# Mutational analysis of a minibinder against a bacterial MazG-related protein

The target was a bacterial MazG-related protein, possibly a single domain of it. The site examined was largely helical, with adjoining strand and loop segments, and mixed nonpolar with charged side chains.

Target sequence: MQNIKAALIWITDILKKHHVLFQITGGLAARAYGATRPIEDIDIDIPEDKFDIIKNEVAGFITYGPDQFKSNTWDLLLMTLNYQGQVIDLSGAYQTKIFNGKTGLWQGLSEDLSKTHSKNILGLQLPVIPLDVLIAYKEALSREVDIIDIQEIAKVRLGSKP

Starting minibinder, 66 residues: MRIVEVLPIRDDDDEYIVIVFFEDGRVSVRPVVPDDENPDILHVFDGNDREEVYEFRDGKLVLIRR

The two are predicted to dock like this:
Amino acid sequence: MQNIKAALIWITDILKKHHVLFQITGGLAARAYGATRPIEDIDIDIPEDKFDIIKNEVAGFITYGPDQFKSNTWDLLLMTLNYQGQVIDLSGAYQTKIFNGKTGLWQGLSEDLSKTHSKNILGLQLPVIPLDVLIAYKEALSREVDIIDIQEIAKVRLGSKP
Amino acid sequence: MRIVEVLPIRDDDDEYIVIVFFEDGRVSVRPVVPDDENPDILHVFDGNDREEVYEFRDGKLVLIRR
Repeated sequence: MQNIKAALIWITDILKKHHVLFQITGGLAARAYGATRPIEDIDIDIPEDKFDIIKNEVAGFITYGPDQFKSNTWDLLLMTLNYQGQVIDLSGAYQTKIFNGKTGLWQGLSEDLSKTHSKNILGLQLPVIPLDVLIAYKEALSREVDIIDIQEIAKVRLGSKP
Repeated sequence: MRIVEVLPIRDDDDEYIVIVFFEDGRVSVRPVVPDDENPDILHVFDGNDREEVYEFRDGKLVLIRR
């Protein structure tokens, strides 16, 4: 079993020590909002200008970057860590772009690390990407796993009347 | 493309997010403005600023005007 909680404690303690704003995002954030799809990676957004400070603290755990990473769907500053077998992706929050297959265009994300929601993840109170931002980027990407996460979140969080 | 479900959810700030499900499995997130006078009515916009008006009925959104 991956040690997600120990990895979360480790990386978030480092981020807090250096007063780096961050947010939990990706599949782990989706689970915090009610999704049940298993996750493999811990995904965390930090400001791009904080990567150098964190790099020095985590140097022995780096498996990729910090470097610009571009795939068919993502264009971002990325640093990947392996902590005791647990993969952690630290991603730039403010300059990340995603490919929207519906528009055929690359677009930015509307992320603001000062506007996170504290949620319980494995007994830890952690800053999580706001639900509207999470759903918006997953809708723009519309990968199979994104649609599953949106569907599971929607069914758990059915709104009541205004 | 045919819509099979429209779900209103609330975020942690008590704002509505309206999620539209299509029969081919796609989803769309729509901007929403609550009606000024009737709390059961939501004005839902598509990506082209076209408006659809929905009413809450038995915990579900029902399209009442396109």

Each mutant was built from and compared with the best design up to that point, called the parent. All structures and binding effects were predicted by a model, and experiments might show otherwise.

## 1. R10D

R10D reversed the charge of Arg10 in the binder's first strand. The starting design had no reliable placement on the target, so this arginine's partners were unknown. The calculation disfavored the mutant. Its placement was also uncertain, leaving no contacts to explain the result.

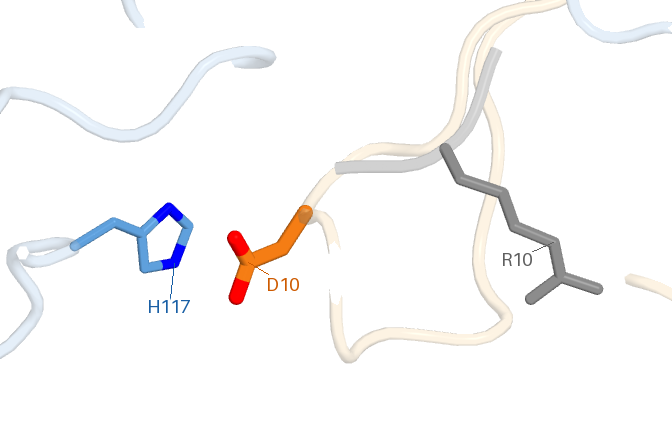
R10D near target His117, with the old binder laid onto the new pose (old side chain gray, new orange, target residues blue). Only one of the repeated predictions is pictured each time, with dashes for its possible hydrogen bonds; only those that persist from model to model count as bonds in the text.

## 2. D11F+D12V

Two binder aspartates without assignable contacts, Asp11 in strand 1 and Asp12 in the following loop, became hydrophobic. The pair was predicted to impair binding. No dependable binding mode emerged, and the effect of losing charge could not be separated from that of adding nonpolar bulk.

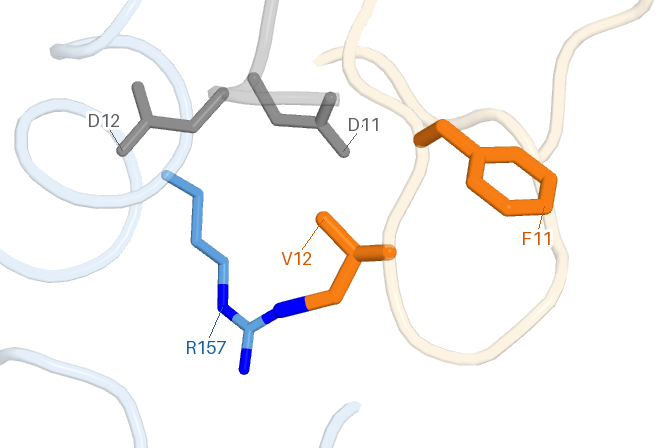
D11F+D12V near target Arg157, with the old binder laid onto the new pose.

## 3. R10E+I41P

This mutant replaced the binder's Arg10 with glutamate and Ile41, in strand 5, with proline. Neither original residue had known partners. Predicted binding diminished, and the complex remained poorly defined. Proline can disrupt a strand, but the charge reversal, resembling R10D, could equally have been responsible.

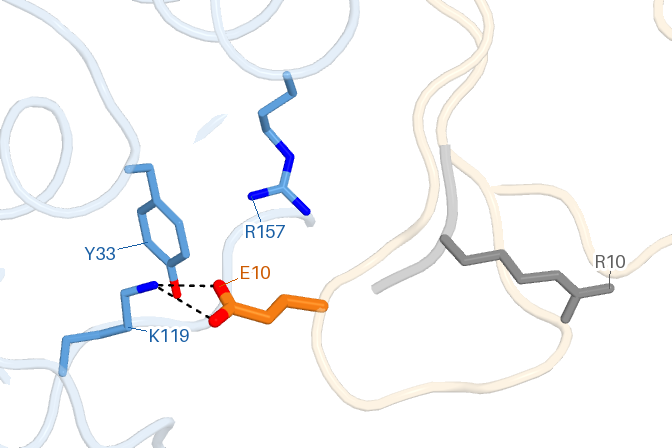
R10E with target Tyr33, Lys119 and Arg157, the old binder superimposed on the new pose.

## 4. Y16F+I17L

In binder strand 2, whose contacts were undetermined, Tyr16 lost its hydroxyl and Ile17 became its isomer leucine. These mutations were disfavored by the calculation. Without a trustworthy pose, no structural cause could be assigned.

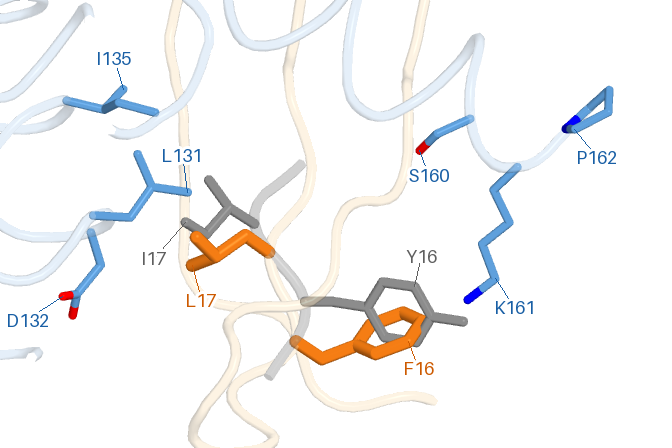
Y16F+I17L with target Leu131, Asp132, Ile135 and Ser160 through Pro162.

## 5. Y16H+I17V

The same two binder residues, still without known partners, were made smaller, with histidine for Tyr16 and valine for Ile17. This combination was predicted to diminish binding. The mutant could not be placed reliably either, so the loss went unexplained.

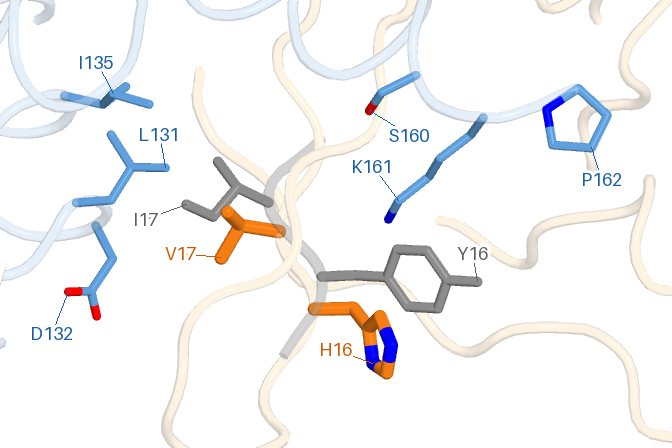
Y16H+I17V with target Leu131, Asp132, Ile135 and Ser160 through Pro162.

## 6. I17F

I17F alone put an aromatic ring in place of the binder's Ile17, whose surroundings remained uncertain. The model predicted impaired binding. No contacts could be read, although the result suggested that isoleucine suited this strand position better than a bulky ring did.

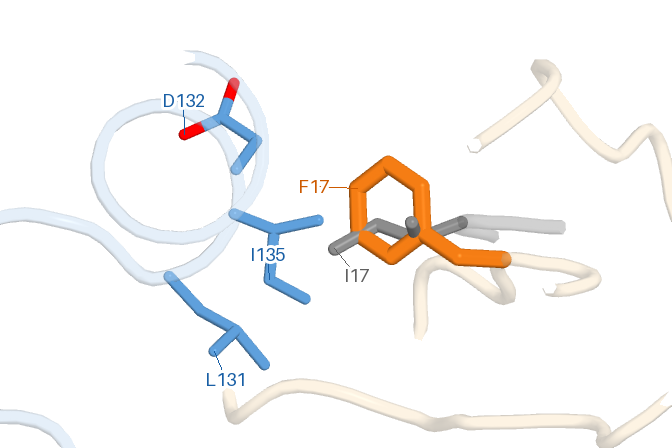
I17F with target Leu131, Asp132 and Ile135.

## 7. F56L

F56L exchanged Phe56 in binder strand 6, also without assignable contacts, for a smaller aliphatic residue. The calculation strongly favored this mutant, which became the parent.

The binder now adopted a well-defined pose, yet Leu56 made no persistent contact with the target. The benefit was therefore probably indirect, perhaps through better packing within the binder that helped present its binding face.

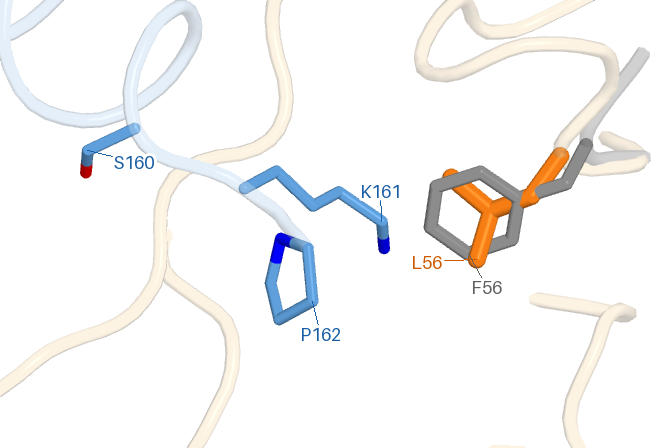
F56L with target Ser160, Lys161 and Pro162.

## 8. D12E+I17M

D12E lengthened an acidic binder side chain, and I17M replaced a branched one with flexible methionine. In the parent, Asp12 lay against target His117 and formed salt bridges with target Lys119 and Arg157, while Ile17 rested on target Leu131 and Asp132.

The pair was predicted to impair binding severely, and the defined pose was lost. Because charge and hydrophobicity were preserved, side-chain length or shape probably mattered at one or both positions.

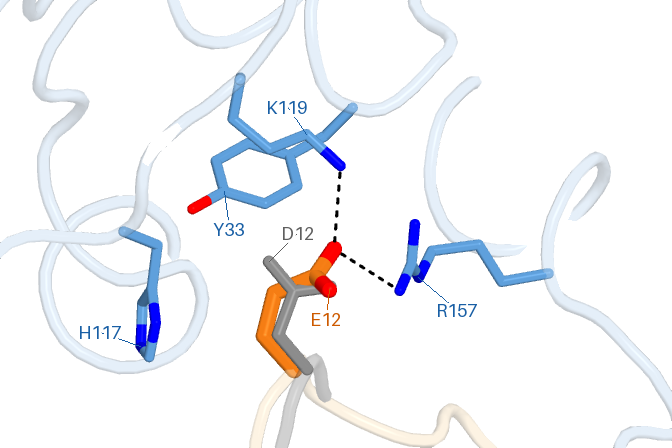
D12E with target Tyr33, His117, Lys119 and Arg157.

## 9. D13T

Threonine replaced Asp13, a binder loop residue that only grazed target His117. Predicted binding diminished sharply, and the mutant had no reliable placement. So slight a contact hardly explained the loss. Aspartate may have supported a turn that positioned the binder's Asp12, a role that beta-branched threonine could fill poorly.

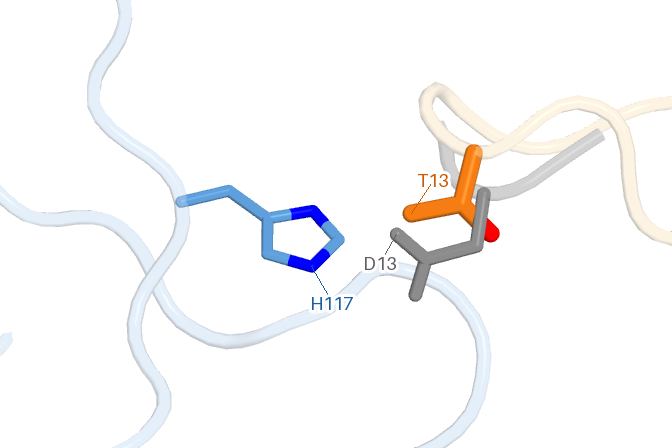
D13T beside target His117.

## 10. D12S+F21N

D12S removed the binder carboxylate that paired with target Lys119 and Arg157 beside His117. F21N put a small amide in place of strand 2 residue Phe21, which lay against target Gln151.

The mutant was strongly disfavored by the calculation, and its binding mode became uncertain. Loss of the salt bridges, of the aromatic packing or of both could have accounted for this.

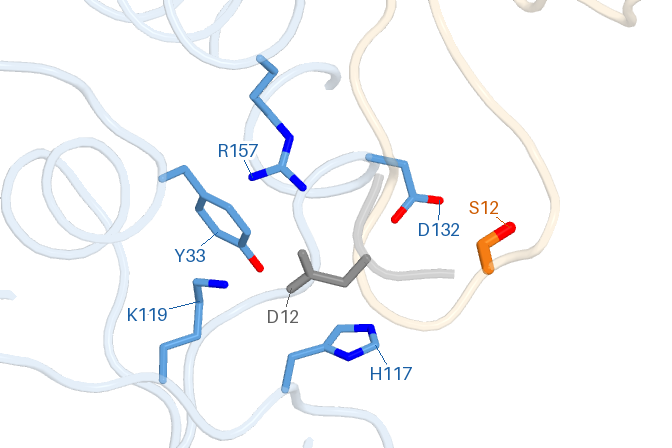
D12S with target Tyr33, His117, Lys119, Asp132 and Arg157, the mutant laid onto the parent's pose.

## 11. P8A+D49G

Alanine replaced Pro8, which sat in binder strand 1 against target Leu158. Glycine replaced Asp49, a strand 6 residue with no lasting target contact. Together they were predicted to boost binding greatly, and both were carried forward.

Ala8 only brushed target Leu158, Gly49 still lacked a steady partner, and a close approach between the positive charges of binder Arg10 and target Lys161 disappeared. Removing proline may have regularized the strand, and reduced repulsion may have helped, but neither mutation was tested alone.

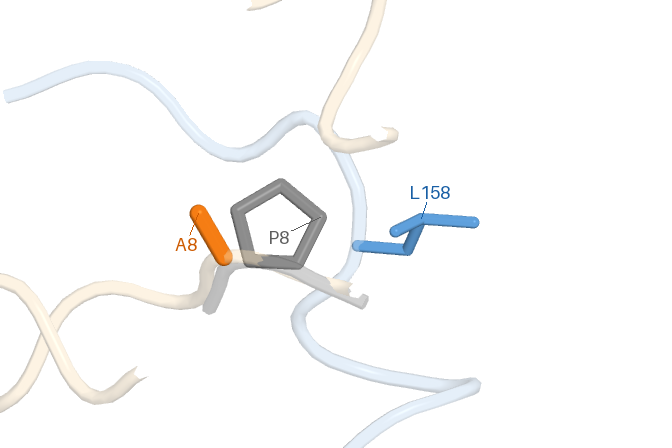
P8A beside target Leu158.

## 12. I19L+V62T

I19L shifted the branch point of Ile19, which contacted target Ile150 from binder strand 2. V62T introduced a hydroxyl at Val62 in strand 7, which had no consistent target partner. This mutant was predicted to improve binding and became the parent.

Leu19 still met target Ile150, and Thr62 gained no steady contact. Leucine may have fitted the nonpolar surface better, but the contacts did not show which mutation helped.

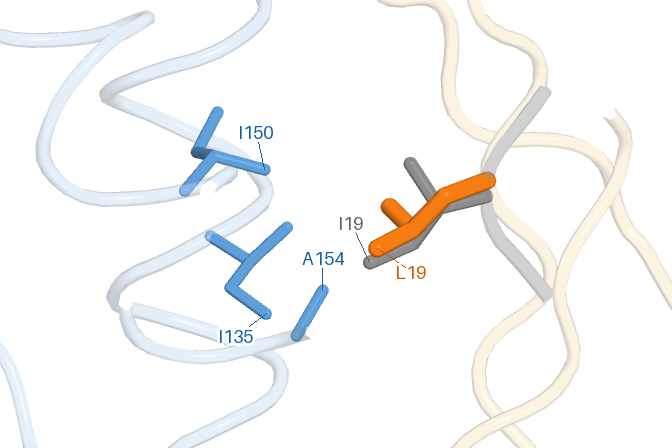
I19L with target Ile135, Ile150 and Ala154.

## 13. V27N

Asparagine replaced Val27 in binder strand 3. The valine nestled against target Ile147 and Ile150 and made a backbone hydrogen bond to target Lys102. The calculation strongly disfavored the mutation.

Asn27 kept only the contact with target Ile150. Elsewhere, binder Gly25 gained a backbone hydrogen bond to target Gln151, and binder Asp14 lost contact with target Pro162. A polar amide was probably a poor match for the two isoleucines, which offered its side chain no hydrogen bonds in exchange for leaving water.

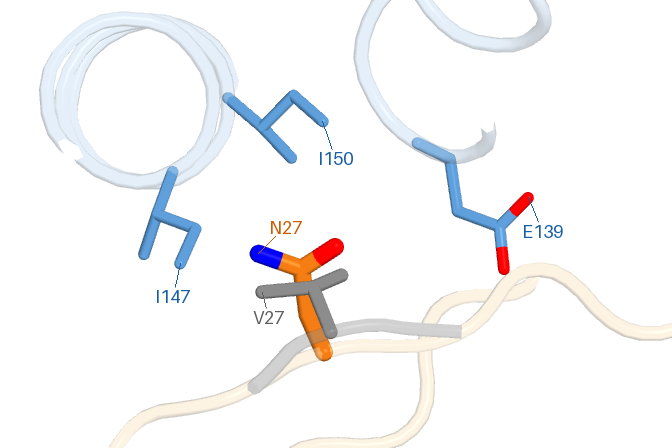
V27N with target Glu139, Ile147 and Ile150.

## 14. D14N

D14N neutralized Asp14, which lay against target Pro162 from binder strand 2. Predicted binding was essentially unchanged, and the parent was retained. Asn14 made the same contact, suggesting that this packing did not depend on a negative charge.

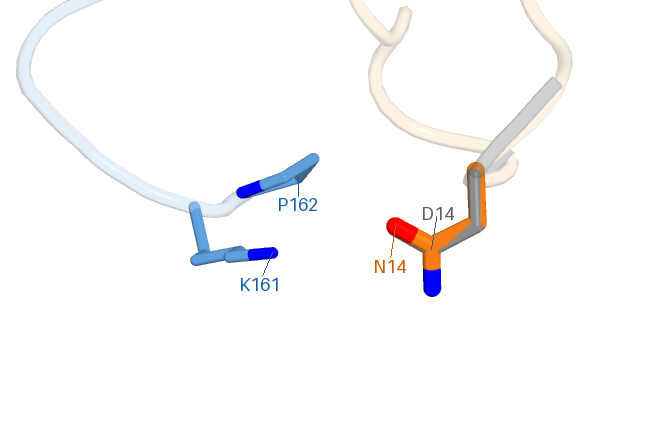
D14N with target Lys161 and Pro162.

## 15. L19A+S28V

L19A shortened the binder leucine that contacted target Ile150. S28V added nonpolar bulk at Ser28 in strand 3, which lightly touched target Lys102 and Glu139. The combination was predicted to diminish binding greatly.

Ala19 had no stable target contact, and Val28 only skimmed target Glu139. Binder Ala8 and Arg10 gained backbone-to-backbone hydrogen bonds with target Gly159 and Arg157, respectively, and binder Tyr16 met target Gly159. However, binder Ile9 left target Leu158, and binder Arg10 and Asp14 left target Pro162. Lost nonpolar packing plausibly outweighed the new bonds, although either mutation could have contributed.

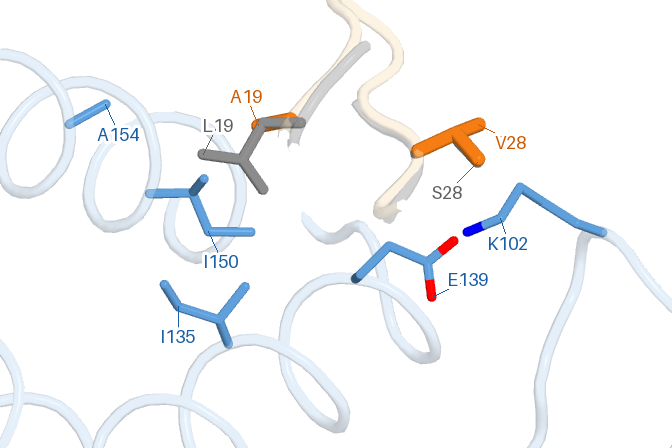
L19A+S28V with target Lys102, Ile135, Glu139, Ile150 and Ala154.

## 16. I17K+S28K

Lysines replaced binder Ile17, which in this parent contacted target Leu131, Asp132 and Ile135, and binder Ser28, which grazed target Lys102 and Glu139. A large impairment of binding was predicted, and no dependable pose remained.

Although each position lay near a target carboxylate, Lys17 would have brought charge onto a partly hydrophobic patch, and Lys28 might have repelled target Lys102. Their effects were not separated.

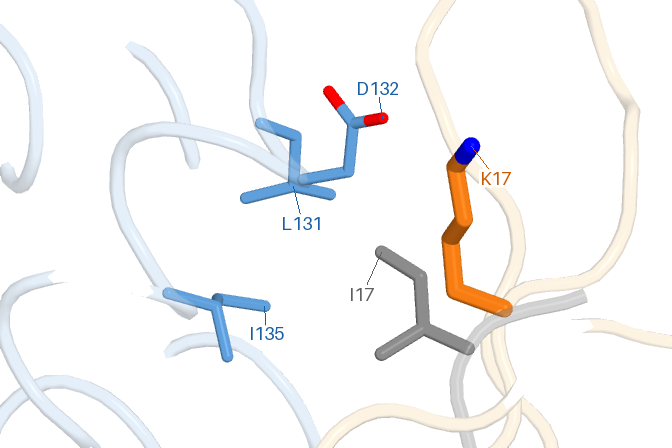
I17K with target Leu131, Asp132 and Ile135.

## 17. R10Q+D12H

Glutamine replaced binder Arg10, which made a backbone hydrogen bond to target Arg157 and leaned on target Pro162. Histidine replaced binder Asp12, the partner of target His117, Lys119 and Arg157. This mutant was strongly disfavored by the calculation.

Gln10 made only glancing contact with target Leu131 and Arg157, His12 had no steady partner, and binder Asp14 lost target Pro162. Binder Asp11 no longer lay near target Asp132 and instead engaged the target through packing with Tyr33, a hydrogen bond to His117 and a salt bridge to Lys119. This suggested that the basic patch attracted a carboxylate, but that the substitute arrangement could not offset the lost interactions.

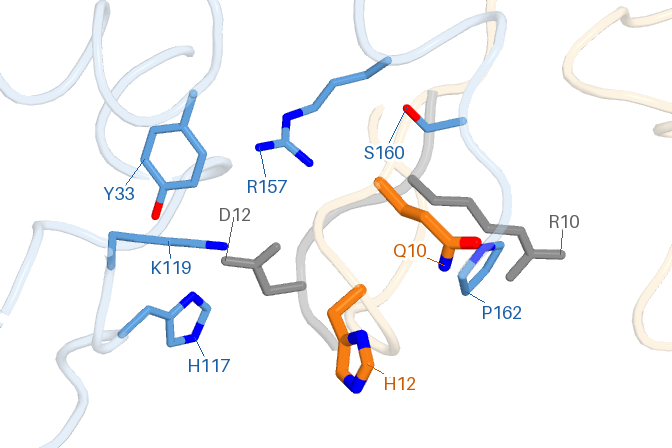
R10Q+D12H with target Tyr33, His117, Lys119, Arg157, Ser160 and Pro162.

## Best design and predicted preferences

Mutant 12 ranked highest overall. It carried P8A+I19L+D49G+F56L+V62T, had a confidently modelled interface and was strongly favored over the start by the calculation.

Final sequence: MRIVEVLAIRDDDDEYIVLVFFEDGRVSVRPVVPDDENPDILHVFDGNGREEVYELRDGKLTLIRR

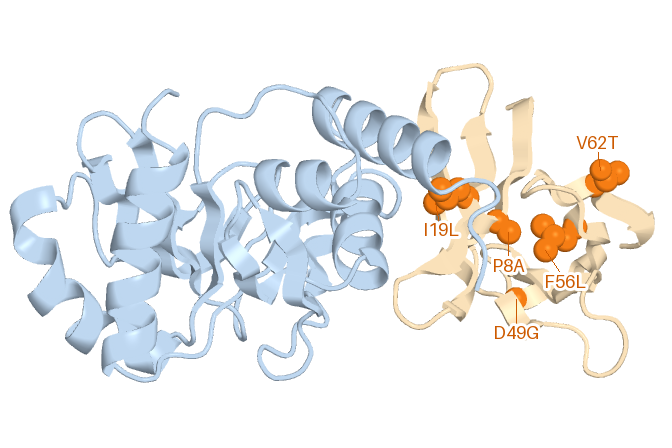
The final complex, with the target pale blue, the binder pale orange and side chains differing from the start as orange spheres.

The predictions favored a binder that laid hydrophobic strand residues across the target's helices. Binder Ile17 covered target Leu131 and Ile135, binder Leu19 met target Ile150, and binder Val27 spanned target Ile147 and Ile150. Binder Phe21 added packing against target Gln151. Binder Leu7 and Ile9 against target Leu158, and binder Val29 against target Glu139, extended this face but were never varied.

Beside that face, the predictions favored a short acidic side chain at binder position 12, bridging target Lys119 and Arg157, although every replacement there came with a second mutation. They also favored keeping the binder's Arg10 and Asp13, while position 14 accepted aspartate or asparagine. Leucine was preferred to phenylalanine at position 56 despite having no steady target contact, and P8A+D49G and I19L+V62T were favored as pairs.

The changes to avoid, on these predictions, were a polar amide at binder position 27, threonine at 13, an acid at 10 and a bulky ring at 17, along with combinations that replaced Asp12 or Ile17 or shortened Leu19.